Scientist: The surface this antibody Fv covers is a largely helical, hydrophobic patch edged with charged residues, on a HigA family addiction module antidote protein from Chitinophagaceae.

Target: MKTANDITPTHIFHPGVVLGEEIEYRKLTRRSVAKDMGISATVLSEIISGRRNITTATAIKIESALGINALFFLNMQVRYEYYKAKEQMKKTAA

Starting Fv: VH: QVQLVQSEAEVKKPGSSVKVSCKASGGTFNKTAISWVRQAPGQGLEWMGGIITFLGFPNYAQKFQGRVTITADKSTSTAYMELSSLRSEDTAVYYCARGDRSKPYVFPGELHYWGQGTLVTVSS VL: DIQMTQSPSSLSASVGDRVTITCRASQSVKNYLNWYQQKPGKAPKLLIYAASSLQSGVPSRFSGSGSGTDFTLTISSLQPEDFATYYCQQSFSNILTFGQGTKVEIK

Co-folded model of the target and the binder:
């Protein structure tokens, strides 16, 4: 079985980038989406920029507002954290 | 001009697996979402799942969760759908399809381009 | 998953008739509702997206309306090439679902 080191993605993205692209595709504003999610526009902007991780509570709010399955975003968040951590370990192993 | 060309028809026994391929050309394979849709004889369309090709990240309809695996190979511009534990009711034409949006992080949506379909027959 | 229900399951009509097909979602899909046409032995063809936007190359006799849970596809004057099966499909969720289809047959 291949390990995570054997399956390197083209590049590592925070899942917030995917959320931001989808909001833009739907021609919605971040402000209106944040309102639907019941969070501040600042928090949503931090998620989209990658400064804030997507938690379970936030993933459920995204699903309610945009119909995107919560587990989909949580799986992306875990994958992001995993590859990010592996990249940092390569730098510190030298 | 986007084209989706699928693998040939297959005959399978119950309990086995099938892996259908979908080779894309004329568009950007790594900037789309590929969906898989099946249609049993005389029946309607049934979305099985899709994959964001850039990320290699699939999602599945609840009915198929645990039996379907969708993958993408960027080097050959080919998506795959594998359905396991086949039953006679899995006899269907299997389509791949994609939208018109060309972005790395596009979710499955409206389906602009369709493959020719692959008949999978599960018998005995 | 969001359930999509079409009505009727089939209908018979004559060339020149106005045909109306409805689609109901189990929860709001806002305007993220698409319509497809499928002829026997062929892959489906996108007709309408975003509830009411006509896909390029689709004749203007096709129109879509509705929002939320209730949607309608209308063919203003049925042509011989329009005898086919029509499907609605929601794309609000990233788990897509189709209606069961409506077969339009020659009377």
């Amino acid at each position: 079985m291949k390990t995570a080191n054997d399956i390197t993605p083209t590049h590592i993205f925070h899942p917030g980038v995917v959320l931001g692209e989808e909001i833009e595709y739907r021609k919605l504003t971040r402000r209106s989406v944040a309102k639907d999610m019941g969070i501040s526009a600042t928090v949503l902007s931090e998620i989209i920029s990658g400064r804030r991780n997507i938690t379970t509570a936030t993933a459920i709010k995204i699903e309610s507002a945009l119909g995107i399955n919560a587990l989909f975003f949580l799986n992306m968040q875990v994958r992001y954290e995993y590859y990010k951590a592996k990249e940092q370990m390569k730098k510190t192993a030298a | 001009q986007v084209q989706l060309v699928q693998s040939e028809a297959e005959v399978k026994k119950p309990g086995s697996s099938v892996k259908v391929s979908c080779k894309a050309s004329g568009g950007t394979f790594n900037k789309t979402a590929i969906s898989w849709v099946r249609q049993a004889p005389g029946q309607g369309l049934e979305w099985m799942g899709g994959i964001i090709t850039f990320l290699g990240f699939p999602n599945y309809a609840q009915k198929f969760q645990g039996r379907v695996t969708i993958t993408a190979d960027k080097s050959t511009s080919t998506a795959y759908m594998e359905l396991s534990s086949l039953r006679s009711e899995d006899t269907a034409v299997y389509y791949c399809a994609r939208g018109d949006r060309s972005k790395p992080y596009v979710f499955p949506g409206e389906l602009h381009y369709w493959g020719q379909g692959t008949l999978v027959t599960v018998s005995s | 998953d969001i359930q999509m229900t079409q009505s009727p399951s089939s209908l018979s009509a004559s060339v020149g008739d106005r045909v109306t097909i409805t689609c109901r979602a189990s929860q709001s899909v806002k305007n993220y509702l698409n319509w497809y046409q499928q002829k026997p032995g062929k892959a489906p063809k996108l007709l309408i997206y975003a509830a009411s936007s006509l896909q390029s190359g689709v004749p203007s006799r096709f129109s879509g309306s509705g929002s939320g849970t209730d949607f309608t596809l209308t063919i203003s004057s049925l042509q011989p090439e329009d005898f086919a099966t029509y499907y609605c499909q929601q794309s609000f969720s990233n788990i897509l679902t189709f209606g069961q289809g409506t077969k339009v047959e020659i009377k």

Colleague: All structures and binding effects here are computed, not measured. Numbering runs sequentially along each chain. Binder residues carry HC or LC, for heavy or light chain, and unprefixed residues are the target's. The parent is the best design so far.

Scientist: What does HC D100R do in the first round?

Colleague: The aspartate, in CDR-H3, has no stable contact with the target. The substitution ranks better and is carried forward. Arginine finds no lasting partner either, and HC K103 loses its salt bridge to E21, so contacts don't explain the gain.

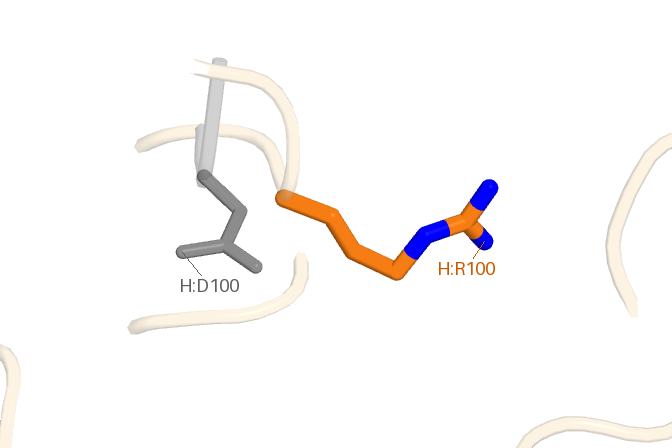
HC D100R, old side chain gray and new orange; target residues, blue elsewhere, are too distant to appear. Dashes in these pictures mark polar contacts in a single prediction; the discussion ignores those that don't recur across predictions.

Scientist: What about HC F57Y with LC Y32F and LC F92L?

Colleague: HC F57, in CDR-H2, lies against F72, N75, M76 and R79. LC Y32 touches R26, and LC F92 covers A65, L66 and G67. The combination is predicted to be harmful. Tyrosine hydrogen-bonds to R79 but loses N75, LC F32 keeps R26, and leucine gives up A65 and G67. Reduced packing may outweigh the new bond.

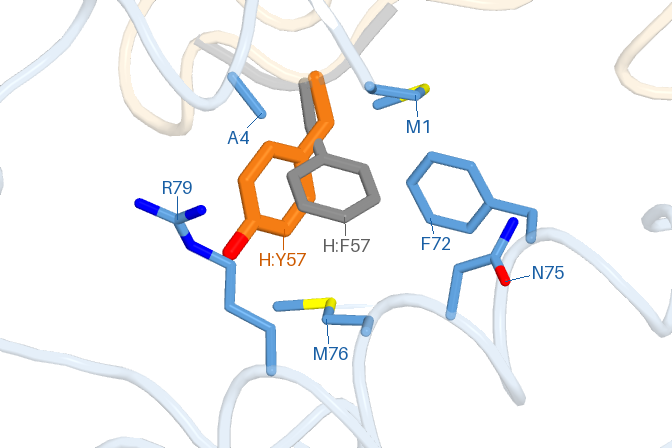
HC F57Y with F72, N75, M76 and R79.

Scientist: And HC R101M, HC F107Y and LC Y32D?

Colleague: HC R101 rests on Y25, LC Y32 on R26, and HC F107 among V18, E22, I68 and F72. This variant is far less likely to bind, by the model. It has no reliable placement, so I can only suspect the cost of burying a hydroxyl or losing packing at the edge.

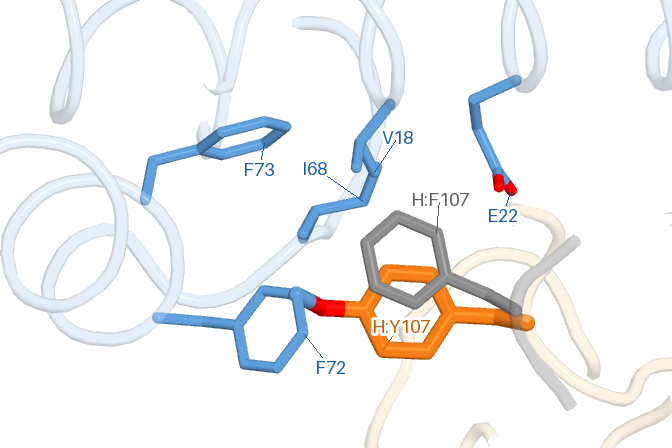
HC F107Y with V18, E22, I68, F72 and F73.

Scientist: How does LC S93G fare?

Colleague: This CDR-L3 serine hydrogen-bonds to the G67 backbone. The substitution ranks worse. Glycine only grazes the target, and LC I95 loses N69, suggesting that serine helps hold the loop in place.

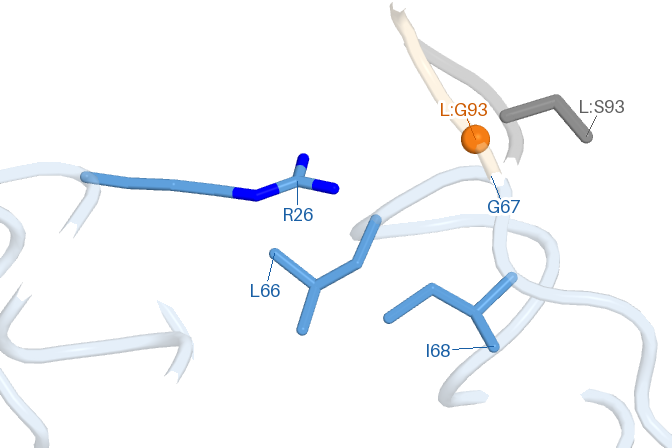
LC S93G with R26, L66, G67 and I68.

Scientist: What comes of HC I52A, HC L55I and LC Y32L?

Colleague: In the parent, HC I52 skims F72, HC L55 touches F13, and LC Y32 meets R26. The set is predicted to be deleterious. Alanine contacts F72 and LC L32 keeps R26, but HC I55 leaves F13 for F72, M76 and R79. HC F57 loses M76 and R79, so the loop may simply be trading away useful contacts.

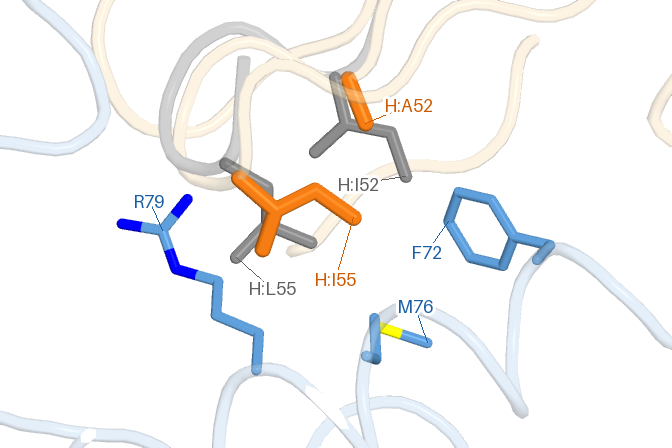
HC L55I and HC I52A with F72, M76 and R79, the old binder overlaid on the new pose.

Scientist: And HC L55M, HC F57L and HC P58D together?

Colleague: HC L55 meets F13, HC F57 spans the helix face from F72 to R79, and HC P58 brushes F72. This ranks far worse. Methionine moves to M76, with a backbone hydrogen bond to R79, while leucine and aspartate hardly reach the target. Losing the aromatic cover is a plausible cause, though it isn't isolated.

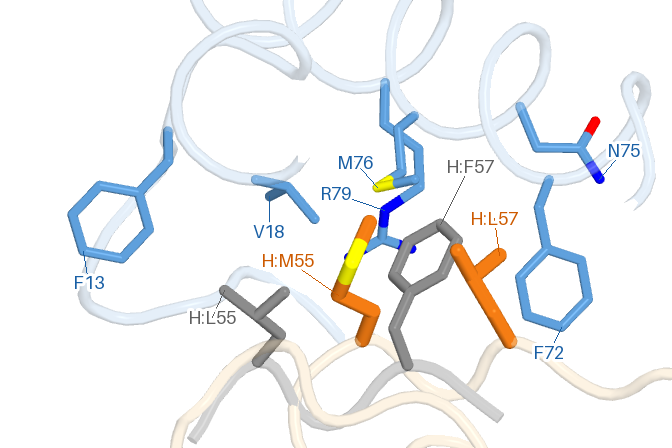
HC F57L and HC L55M with F13, F72, M76 and R79.

Scientist: What about HC Y105F, HC G109H and LC F92L?

Colleague: HC Y105 lies against F13, V17, V18 and E21, HC G109 has no regular partner, and LC F92 covers A65 through G67. The trio is predicted to be beneficial and becomes the parent. The pose shifts, phenylalanine keeps the tyrosine's contacts, and leucine drops A65. Histidine hydrogen-bonds to E22 and leans on Y25. That added reach and a less polar ring on hydrophobic surface may both contribute.

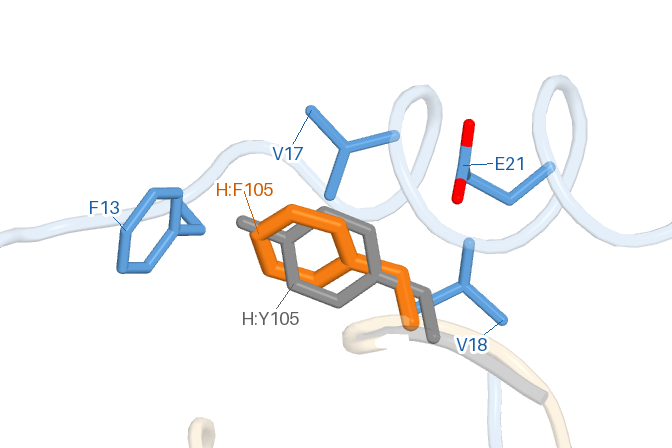
HC Y105F with F13, V17, V18 and E21.

Scientist: How do HC G99T, HC F107L and LC L92F fare?

Colleague: HC G99 makes no persistent contact, HC F107 sits among V18, E22, I68 and F72, and LC L92 touches L66 and G67. The result is more likely to bind, by the model, and is the new parent. Threonine stays off the target, and the other two keep those neighbors, though HC L107 lacks the earlier backbone bond to E22. HC I52 gains V18 and HC N59 gains F72, so perhaps the smaller leucine lets CDR-H2 settle closer.

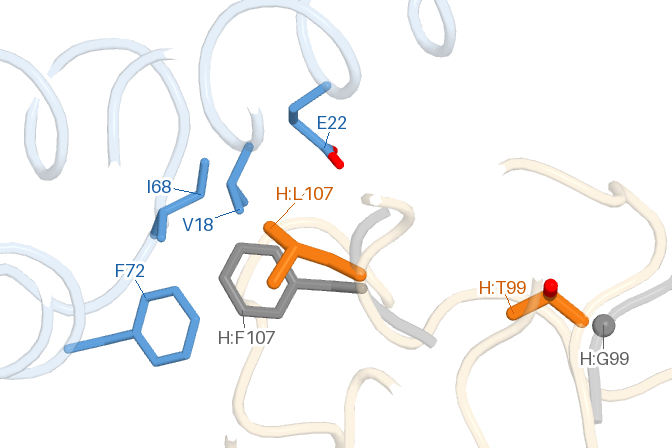
HC F107L and HC G99T with V18, E22, I68 and F72.

Scientist: What does a round of HC R101P, HC L107F and HC H109Q give?

Colleague: HC R101 and HC H109 both touch Y25, the histidine also bonds to E22, and HC L107 occupies the patch around V18 and I68. They are predicted to be very harmful together. Phenylalanine and glutamine preserve their positions' contacts, but proline loses Y25, as does the hydrogen bond from HC E110. Proline may distort CDR-H3, or the larger ring may crowd it.

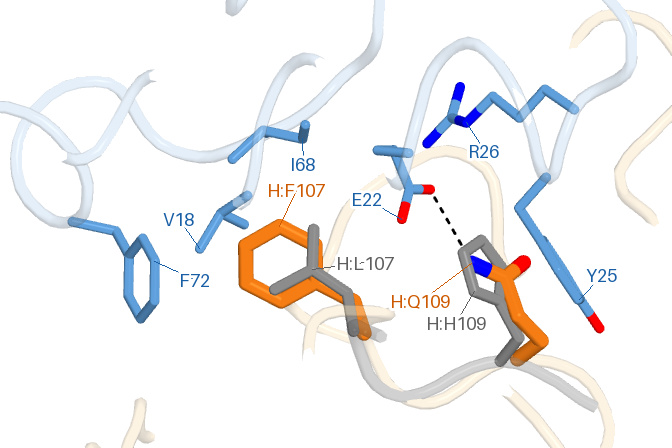
HC L107F and HC H109Q with V18, E22, Y25 and I68.

Scientist: And HC F105D alone?

Colleague: The ring covers F13, V17, V18 and E21. Its replacement ranks worse. Aspartate gives up that packing and puts a negative charge near E22, probably adding repulsion to the loss of hydrophobic contact.

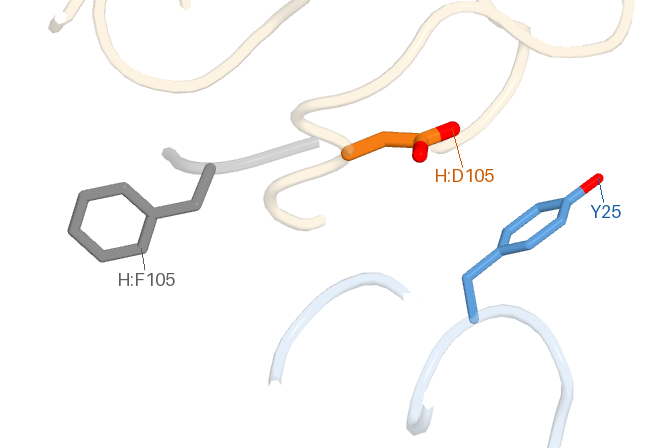
HC F105D with Y25, the old binder overlaid on the new pose.

Scientist: What does HC N59T do?

Colleague: The asparagine rests against F72. The substitution is predicted to be neutral, and the parent stays. Threonine only brushes F72, but HC I52 picks up that contact, which may compensate.

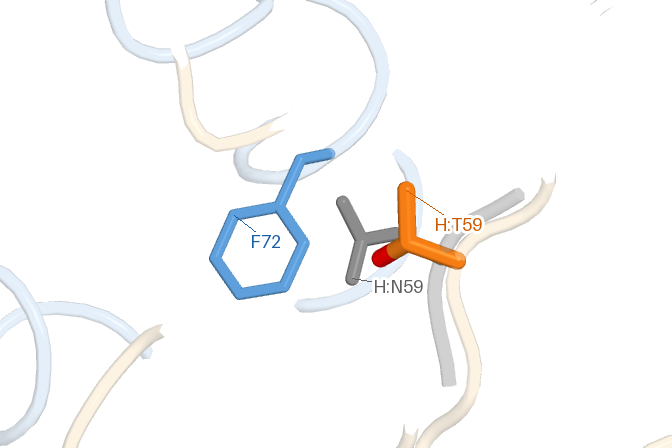
HC N59T with F72.

Scientist: How about HC K103S, HC L107F and LC I95V?

Colleague: HC K103 lies along E21, HC L107 in its mostly hydrophobic patch, and LC I95 against N69. By the model, this variant is much less likely to bind. Serine hydrogen-bonds to E21 and phenylalanine regains the backbone bond to E22, but valine loses N69 and HC I52 loses V18. The polar gains apparently don't repay the lost packing.

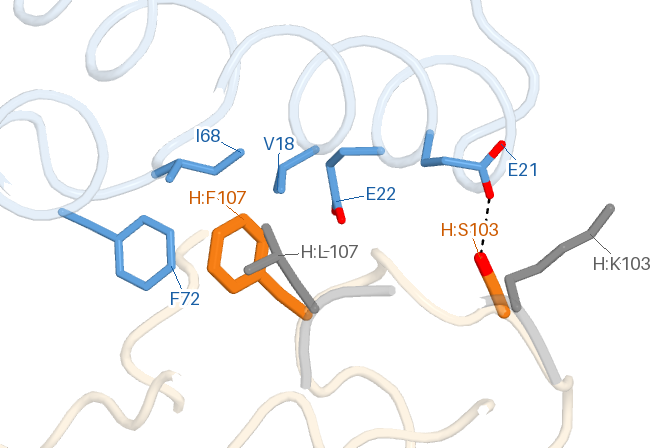
HC L107F and HC K103S with V18, E21, E22, I68 and F72.

Scientist: What happens with HC L55W?

Colleague: The leucine touches F13. Tryptophan is predicted to be deleterious. It keeps F13 and adds P15, V18 and M76, while HC I52 loses V18. Its bulk may displace that neighbor, so touching more residues needn't mean fitting better.

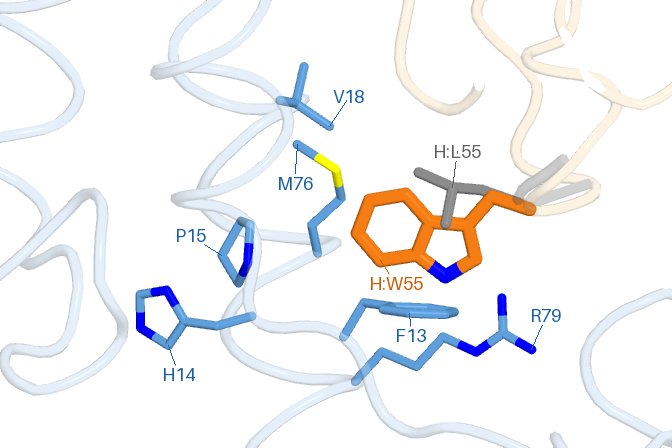
HC L55W with F13, P15, V18 and M76.

Scientist: And HC L107F and HC H109Q with LC Y32L?

Colleague: HC L107 contacts V18, E22, I68 and F72, HC H109 engages E22 and Y25, and LC Y32 meets R26. The design ranks far worse. All three replacements keep those partners, but the pose shifts: HC F54 and HC L55 leave F13, and HC I52 leaves V18. New salt bridges to E22 and D36 seem unable to offset this loosening of CDR-H2.

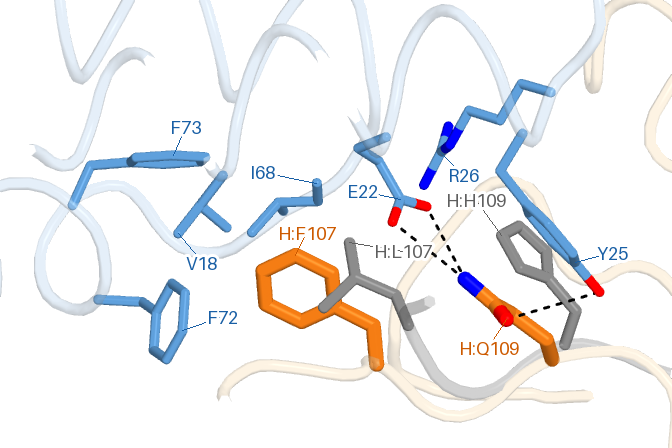
HC L107F and HC H109Q with V18, E22, Y25, I68 and F72.

Scientist: What about HC I52V, HC N59V and LC S93Y?

Colleague: HC I52 touches V18, HC N59 touches F72, and LC S93 bonds to the G67 backbone. These substitutions are predicted to be harmful. HC V59 keeps F72, but the shorter HC V52 loses the target, and tyrosine lies against G67 without the hydrogen bond. Either loss could matter.

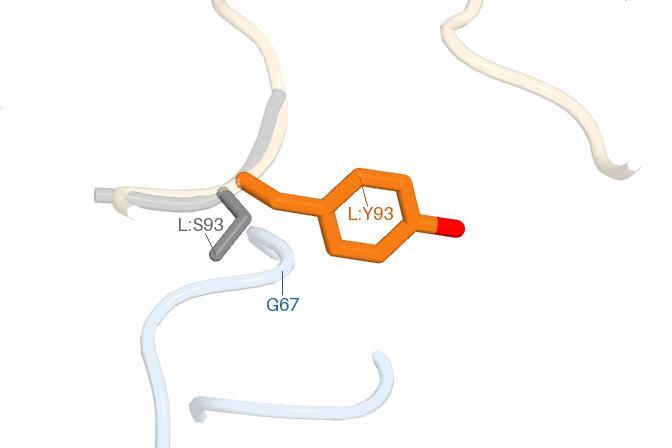
LC S93Y with G67.

Scientist: Which design comes out best?

Colleague: The one from round eight, which ranks far better than the start and has a confidently predicted interface. It carries HC G99T, HC D100R, HC Y105F, HC F107L and HC G109H, all in CDR-H3, with LC F92 restored.

Final Fv: VH: QVQLVQSEAEVKKPGSSVKVSCKASGGTFNKTAISWVRQAPGQGLEWMGGIITFLGFPNYAQKFQGRVTITADKSTSTAYMELSSLRSEDTAVYYCARTRRSKPFVLPHELHYWGQGTLVTVSS VL: DIQMTQSPSSLSASVGDRVTITCRASQSVKNYLNWYQQKPGKAPKLLIYAASSLQSGVPSRFSGSGSGTDFTLTISSLQPEDFATYYCQQSFSNILTFGQGTKVEIK

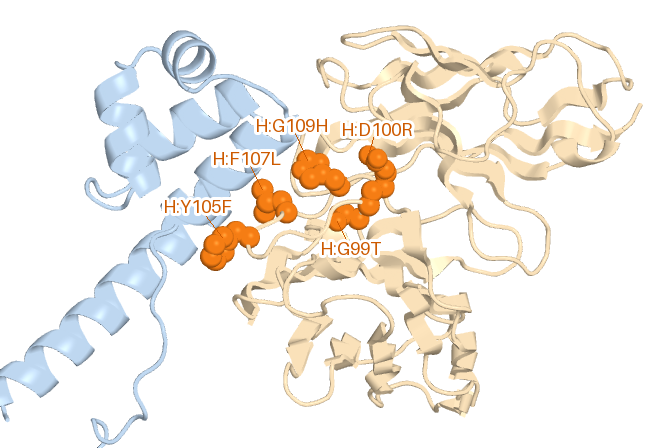
The final complex, target pale blue and binder pale orange, with side chains that differ from the start as orange spheres.

Scientist: So what does this target want from a binder?

Colleague: The predictions favor a hydrophobic center of well-matched size: HC F105 over F13, V17 and V18, HC L107 among V18, I68 and F72, and aromatic HC F57 along M76 and R79, supported by HC I52 and HC L55. Around it they favor HC H109 bonding to E22 and small, polar LC S93 bonding to the G67 backbone, while HC position 59 tolerates threonine.

They disfavor an acid at HC position 105, tryptophan at HC position 55, and removing the hydroxyl of LC S93. Every return to phenylalanine at HC position 107, and every replacement of HC F57 or LC Y32, also ranks worse, but always alongside other substitutions, so those preferences are less certain.